Interviewer: The target is an AIM24 family protein, with this sequence: MLSTITLAANETATIAEKEAGASRVFGDVTLGQYSHLIVDGAEATFKHVTLERLGSRIIELRNGAQLHVGALGFASMGASIIYRIGTGCVLTYDASQWDPEVVANTTFDFASQGSGTLKYFPFINPEWLDCPNVTGYSNGDTLEIAGQGHVQRFQVRDGRIVASARLA

The starting design is a 63-residue minibinder: SEIERLKREARSLLRQLRRRGAILRRKLGRGEMDMALIREIARIKKEFLKVNAAFRAALERAQ

How does it sit on the target?

Designer: Every structure and binding outcome here is a computer prediction, with nothing measured. The binder presents two helices. On the first, K7 and R11 lie against target M77, L14 and L17 meet target P100, R18 forms salt bridges with target D99 and E101, and R25 rests on target F123. On the second, F48 covers target P100, E101 and A104, N52 and R56 hydrogen-bond to target N105, and F55 lies over target M77 and G78.

Interviewer: The starting design is our incumbent, then. What happens with the binder swaps K45->F and R56->N?

Designer: Together they are predicted to be strongly deleterious. Both are on the second helix, where K45 touches target D130, and R56 leans on target S80 while hydrogen-bonding to N105 and the backbone of A104. Asparagine may be too short to do the same, but the design has no reliable placement, and neither swap can be blamed alone.

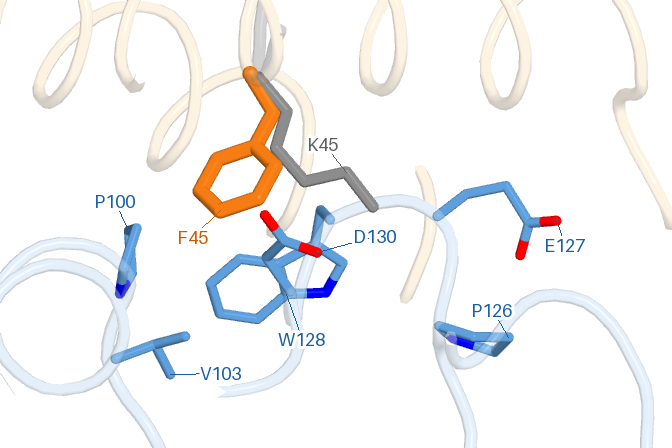
K45->F overlaid on the incumbent's pose near target P100, V103 and D130, with the old side chain gray, the new one orange and target residues blue. Only one of the repeated predictions is pictured each time, with dashes for its possible hydrogen bonds; the text counts only contacts that most of the models share.

Interviewer: What about R25->Y with N52->I?

Designer: That pair is predicted to be very harmful. In the incumbent, R25 lies against target F123 and N52 hydrogen-bonds to target N105. Isoleucine has no polar group to keep that bond, which could be part of the cost. The new contacts are uncertain, so the tyrosine's share is unknown.

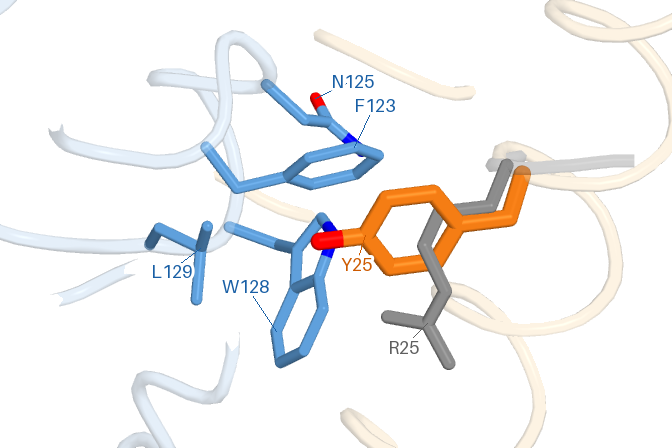
R25->Y superimposed on the incumbent's pose, beside target F123, W128 and L129.

Interviewer: And K7->F together with R56->T?

Designer: This design is predicted to be harmful, though less severely. It puts a rigid ring where a flexible lysine meets target M77, and shortens the side chain that reaches target S80, A104 and N105. Either could disturb this end of the interface, and no dependable pose emerges to tell them apart.

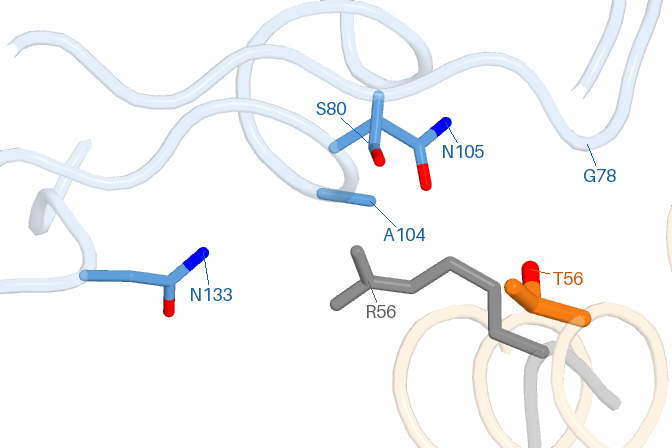
R56->T with target S80, A104 and N105.

Interviewer: How does the binder fare with R18->W and L49->G?

Designer: The combination is predicted to be highly deleterious. Tryptophan cannot replace the salt bridges from binder R18 to target D99 and E101. Glycine removes the leucine side chain lying against target A104 and R160, and tends to loosen helices. Both are plausible costs, although where this design would sit is unclear.

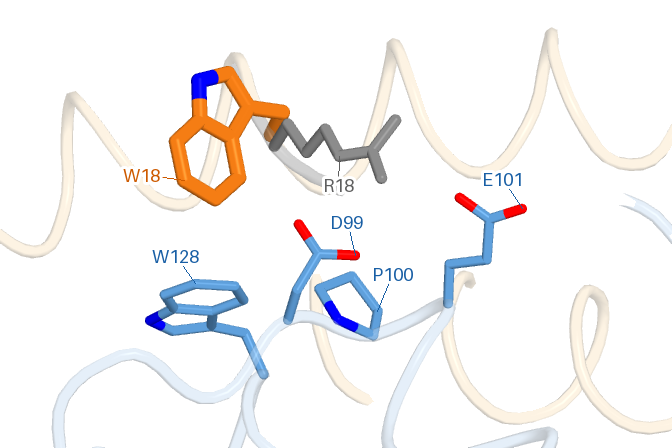
R18->W laid over the incumbent's pose, near target D99, P100 and E101.

Interviewer: Suppose the only swap is R18->Q.

Designer: Even alone, it is predicted to be very harmful. Glutamine is polar and fairly long, but has no positive charge to offer target D99 and E101. The binder no longer finds a convincing position, which suggests that the arginine's salt bridges help anchor the first helix.

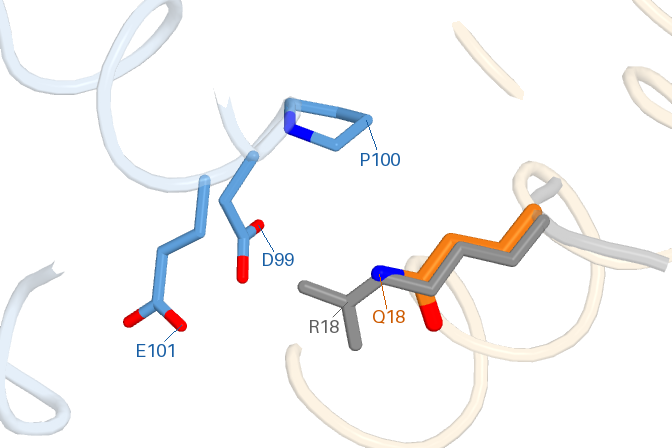
R18->Q beside target D99, P100 and E101.

Interviewer: What comes of L28->N plus N52->H?

Designer: They are predicted to be strongly deleterious. Binder L28, on the first helix, has no consistent target contact in the incumbent, while N52 bonds to target N105. Histidine can form hydrogen bonds, but its ring may present them in an unsuitable geometry. With the pose unresolved, a cost from making position 28 polar also remains possible.

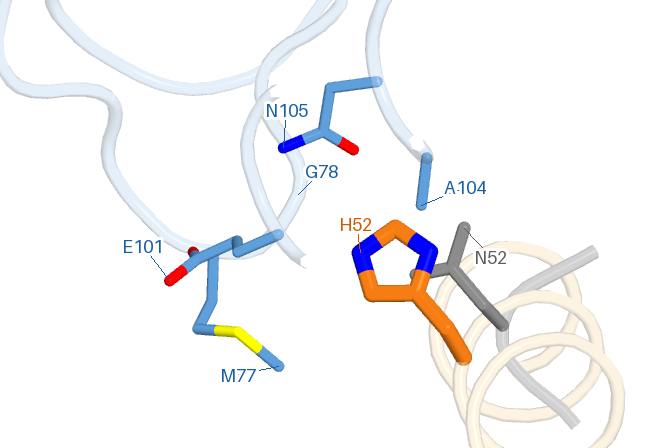
N52->H among target E101, A104 and N105.

Interviewer: Take L14->V and R25->A, both on the first helix.

Designer: Those swaps are predicted to be deleterious. Binder L14 sits against target P100 and E101, and binder R25 against target F123. Both replacements are shorter, so they may fail to reach their partners, though there is no trustworthy arrangement to confirm it.

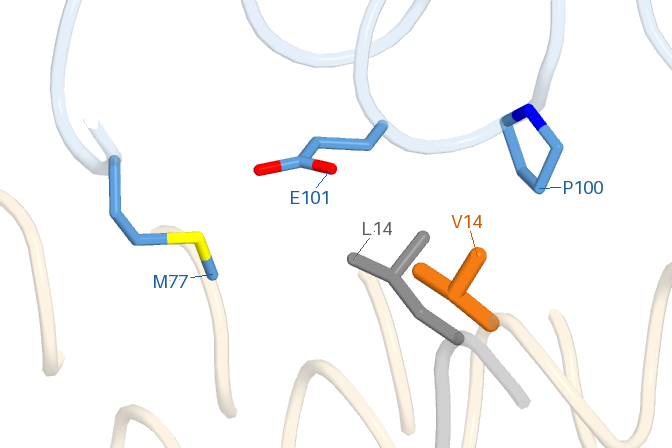
L14->V with target M77, P100 and E101.

Interviewer: What does R18->E do?

Designer: It is predicted to be highly harmful. A negative side chain replaces the positive one that pairs with target D99 and E101. The binder's placement becomes uncertain, and a reasonable inference is that attraction to this acidic patch gives way to repulsion.

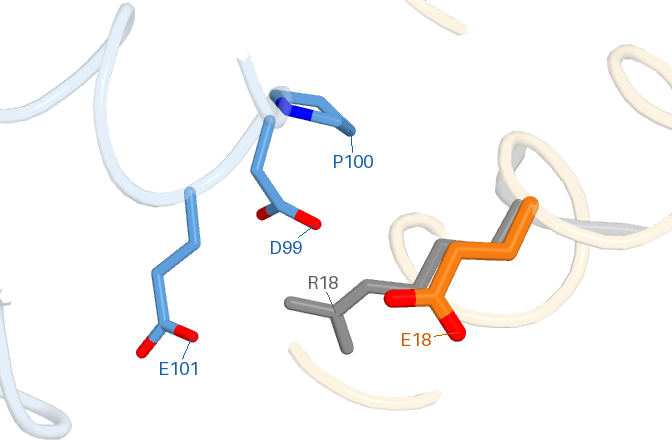
R18->E overlaid on the incumbent's pose, next to target D99, P100 and E101.

Interviewer: And L49->Y combined with R56->E?

Designer: This pairing is predicted to be severely deleterious. Tyrosine adds bulk where binder L49 meets target A104 and R160. Glutamate cannot donate the hydrogen bond that binder R56 gives to the target's A104 backbone. No clear binding mode results, so crowding and lost bonding are both candidates.

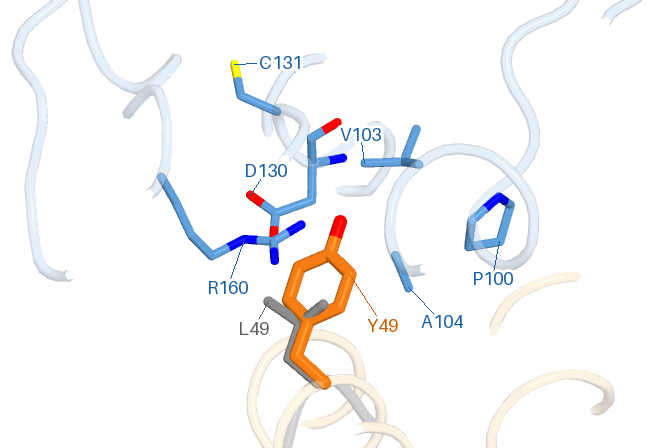
L49->Y placed on the incumbent's pose, near target A104, D130 and R160.

Interviewer: How about R18->Y by itself?

Designer: Tyrosine there is predicted to be very harmful. It offers a broad ring and a hydroxyl, but neither reproduces arginine's charge pairing with target D99 and E101. Its own contacts cannot be assigned with confidence, and size alone seems insufficient here.

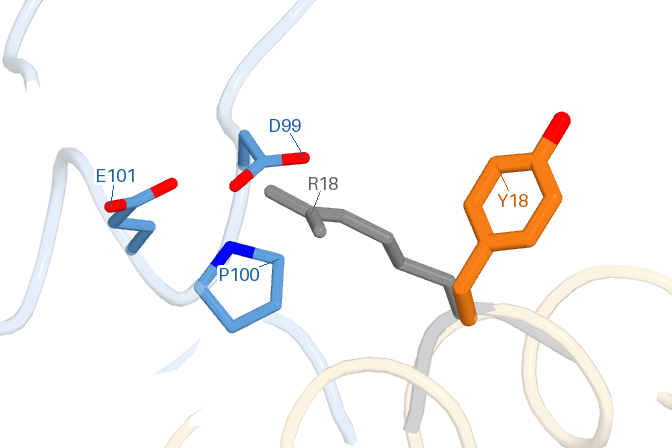
R18->Y superimposed on the incumbent's pose, with target D99, P100 and E101.

Interviewer: What is the outcome of I41->K?

Designer: It is predicted to be harmful. Binder I41, on the second helix, only grazes target W128, and the lysine design has no settled pose, so the contacts explain little. A charge may simply be unwelcome in this hydrophobic neighborhood.

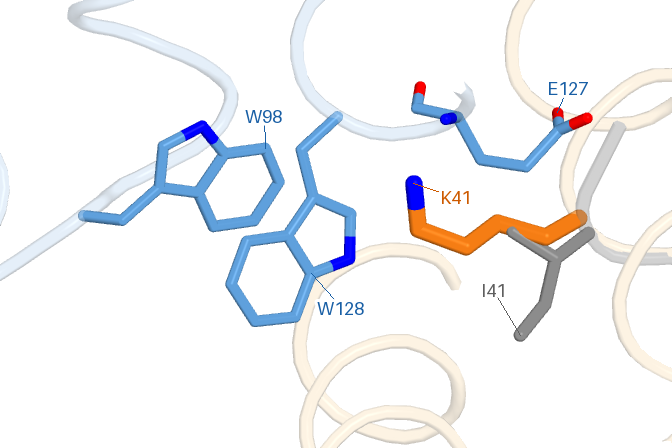
I41->K near target W98, E127 and W128.

Interviewer: And if the swap is R18->S?

Designer: Serine is predicted to be strongly deleterious. It is short and uncharged, cannot bridge to target D99 and E101, and leaves the binder without a reliable position. Since glutamine, glutamate and tyrosine also fare badly, the site appears to favor arginine's combination of reach and positive charge.

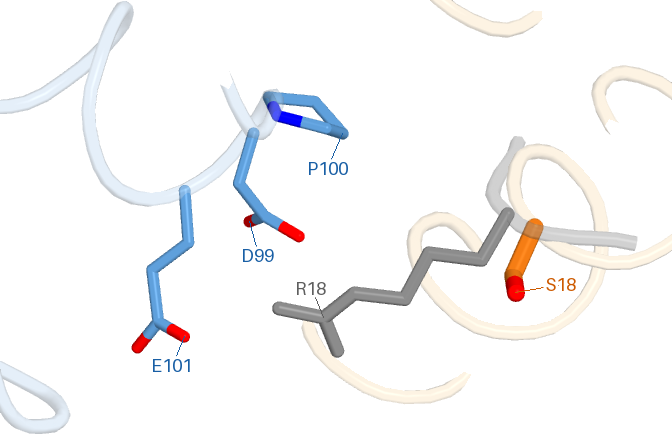
R18->S laid over the incumbent's pose, beside target D99, P100 and E101.

Interviewer: What about its neighbor, with L17->F?

Designer: That swap is predicted to be very harmful. Binder L17 rests on P100, in a short helix of the target. Phenylalanine is also hydrophobic, so the likelier difficulty is shape: a larger, flat ring may not fit where leucine does. The new pose is too uncertain to show a specific clash.

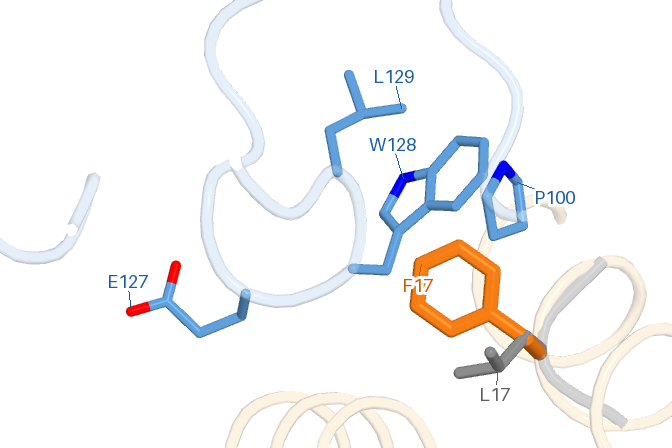
L17->F overlaid on the incumbent's pose, near target P100, W128 and L129.

Interviewer: How does N52->S compare with the incumbent?

Designer: It is predicted to be highly deleterious, so the starting design stays. Serine is polar, but may be too short to keep the hydrogen bond from binder N52 to target N105, and no firm placement emerges. Here position 52 changes alone, which points to the asparagine itself as important.

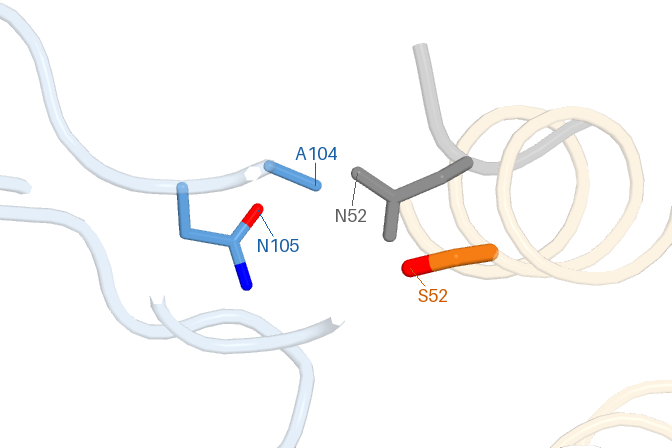
N52->S with target A104 and N105.

Interviewer: What happens with L49->S and R56->K?

Designer: The pair is predicted to be beneficial, and this design becomes the incumbent. Binder S49 gives up the leucine's contacts with target A104 and R160 and has no steady partner. Binder K56 keeps a hydrogen bond to target N105, loses the one to the A104 backbone, and lies against G78 instead of S80.

Farther away, binder L24 and L28 gain contact with target F123, and L28 also reaches target I124. Perhaps less bulk on the second helix lets the first settle against that hydrophobic loop, but the credit cannot be divided between the swaps.

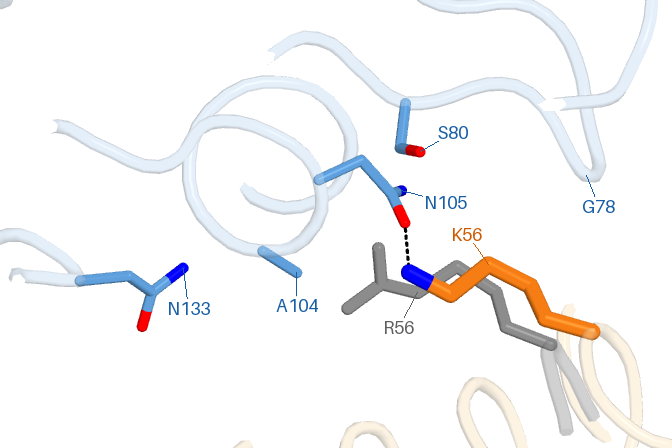
R56->K among target G78, S80, A104 and N105.

Interviewer: On that incumbent, what do R18->V and R25->V do?

Designer: They are predicted to be severely harmful. Here binder R18 bridges to target D99 and E101 and touches P100, while binder R25 lies on target F123 and hydrogen-bonds to the S96 backbone. Valine can make none of those polar interactions and suits helices less well. The design has no dependable pose, in keeping with the other replacements of R18.

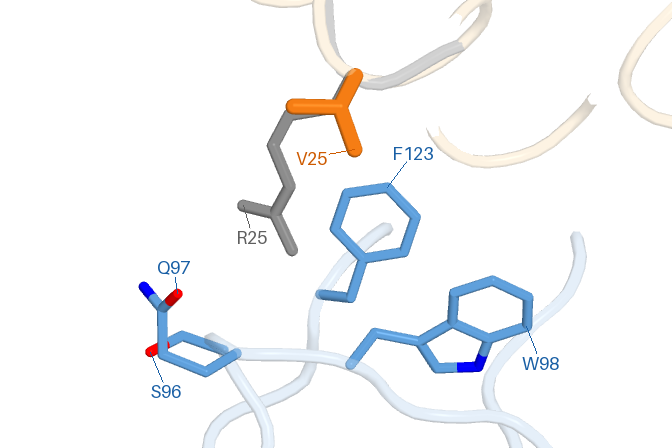
R25->V superimposed on the incumbent's pose, near target S96, W98 and F123.

Interviewer: And L28->M with A42->F?

Designer: That design is predicted to be strongly deleterious. Binder A42 only brushes target L129, whereas F42 makes real contact with target W128 and L129. But M28 merely skims target I124 and Q148, where the leucine sits against F123 and I124. Binder L24 also loses target F123, and binder I38 loses target I124. The local gain seems outweighed by looser packing along that loop, and either swap could be responsible.

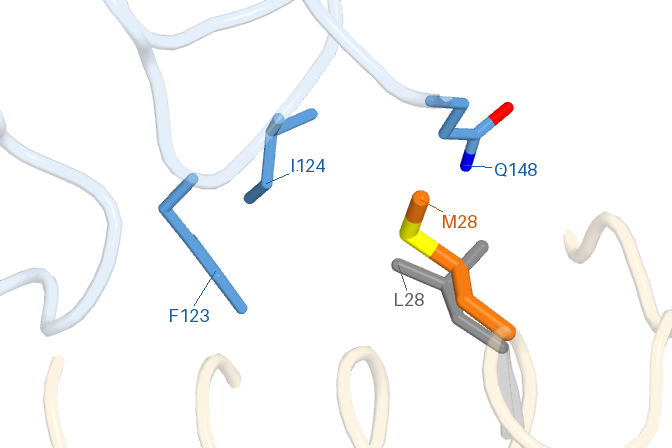
L28->M beside target F123, I124 and Q148.

Interviewer: What about K45->F alone, on the same incumbent?

Designer: It is predicted to be strongly beneficial, and joins S49 and K56 in the new incumbent. The lysine's hydrogen bond to the backbone of target L129 disappears, but the ring nestles against target P100, V103, A104 and D130. Binder M35 also gains contact with target W128. This largely nonpolar patch probably suits an aromatic ring better than a charged group.

The same swap is part of the very harmful pairing with R56->N. That result may reflect the asparagine, or the leucine still at position 49 in that design, so a poor pair need not rule out each of its members.

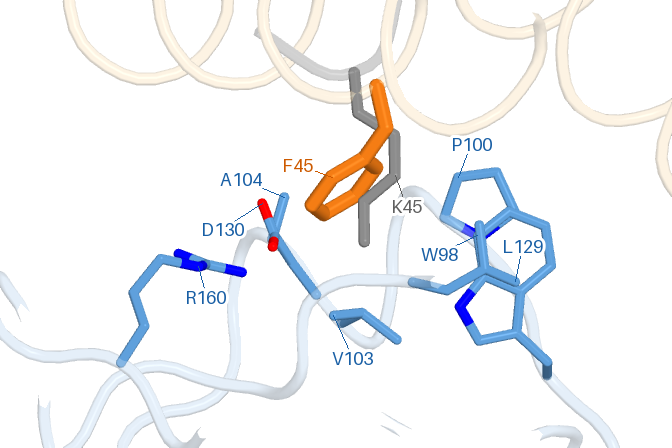
K45->F with target P100, V103, A104, L129 and D130.

Interviewer: From there, how does S49->F fare?

Designer: It is predicted to be very harmful, and the incumbent keeps its serine. Binder S49 has no regular partner, while F49 reaches target A104 and P132. Meanwhile binder I38 loses target I124, and binder I41 loses target W98 and L129. The ring may act as a wedge, making its own contacts while lifting another stretch of the second helix away.

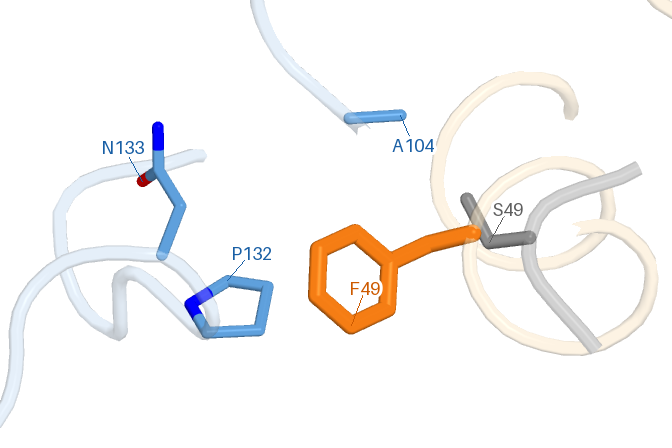
S49->F near target A104, P132 and N133.

Interviewer: Which design comes out best overall?

Designer: The one carrying K45->F, L49->S and R56->K. Together they are predicted to be strongly beneficial relative to the start, with a confidently modelled interface. Its sequence is: SEIERLKREARSLLRQLRRRGAILRRKLGRGEMDMALIREIARIFKEFSKVNAAFKAALERAQ

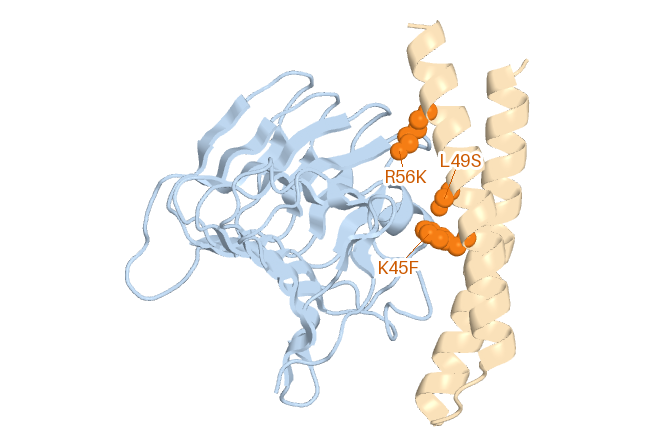
The whole final complex, with the target pale blue, the binder pale orange and the side chains that differ from the start as orange spheres.

Interviewer: So what does this target want from a binder?

Designer: The predictions favor a hydrophobic center held by specific polar contacts. Binder L14, L17, F45 and F48 cover the target helix around P100 to A104, with an aromatic ring preferred to lysine at 45 and leucine preferred to phenylalanine at 17. Binder position 18 calls for arginine, facing target D99 and E101, and position 52 for asparagine, bonding to target N105. A long, positive side chain at 56 bonds to N105 too, although that preference rests only on paired swaps.

Around this center, the favored design lays nonpolar L24, L28, M33, M35, I38 and I41 against the target patch formed by W98, F123, I124, W128 and L129, while binder F55 covers target M77 and G78 at the other end. The predictions argue against replacing binder R18 or N52, putting lysine at 41, or placing a large ring at 49, where a small side chain serves well. Added bulk is favored only where it leaves the rest of the interface seated.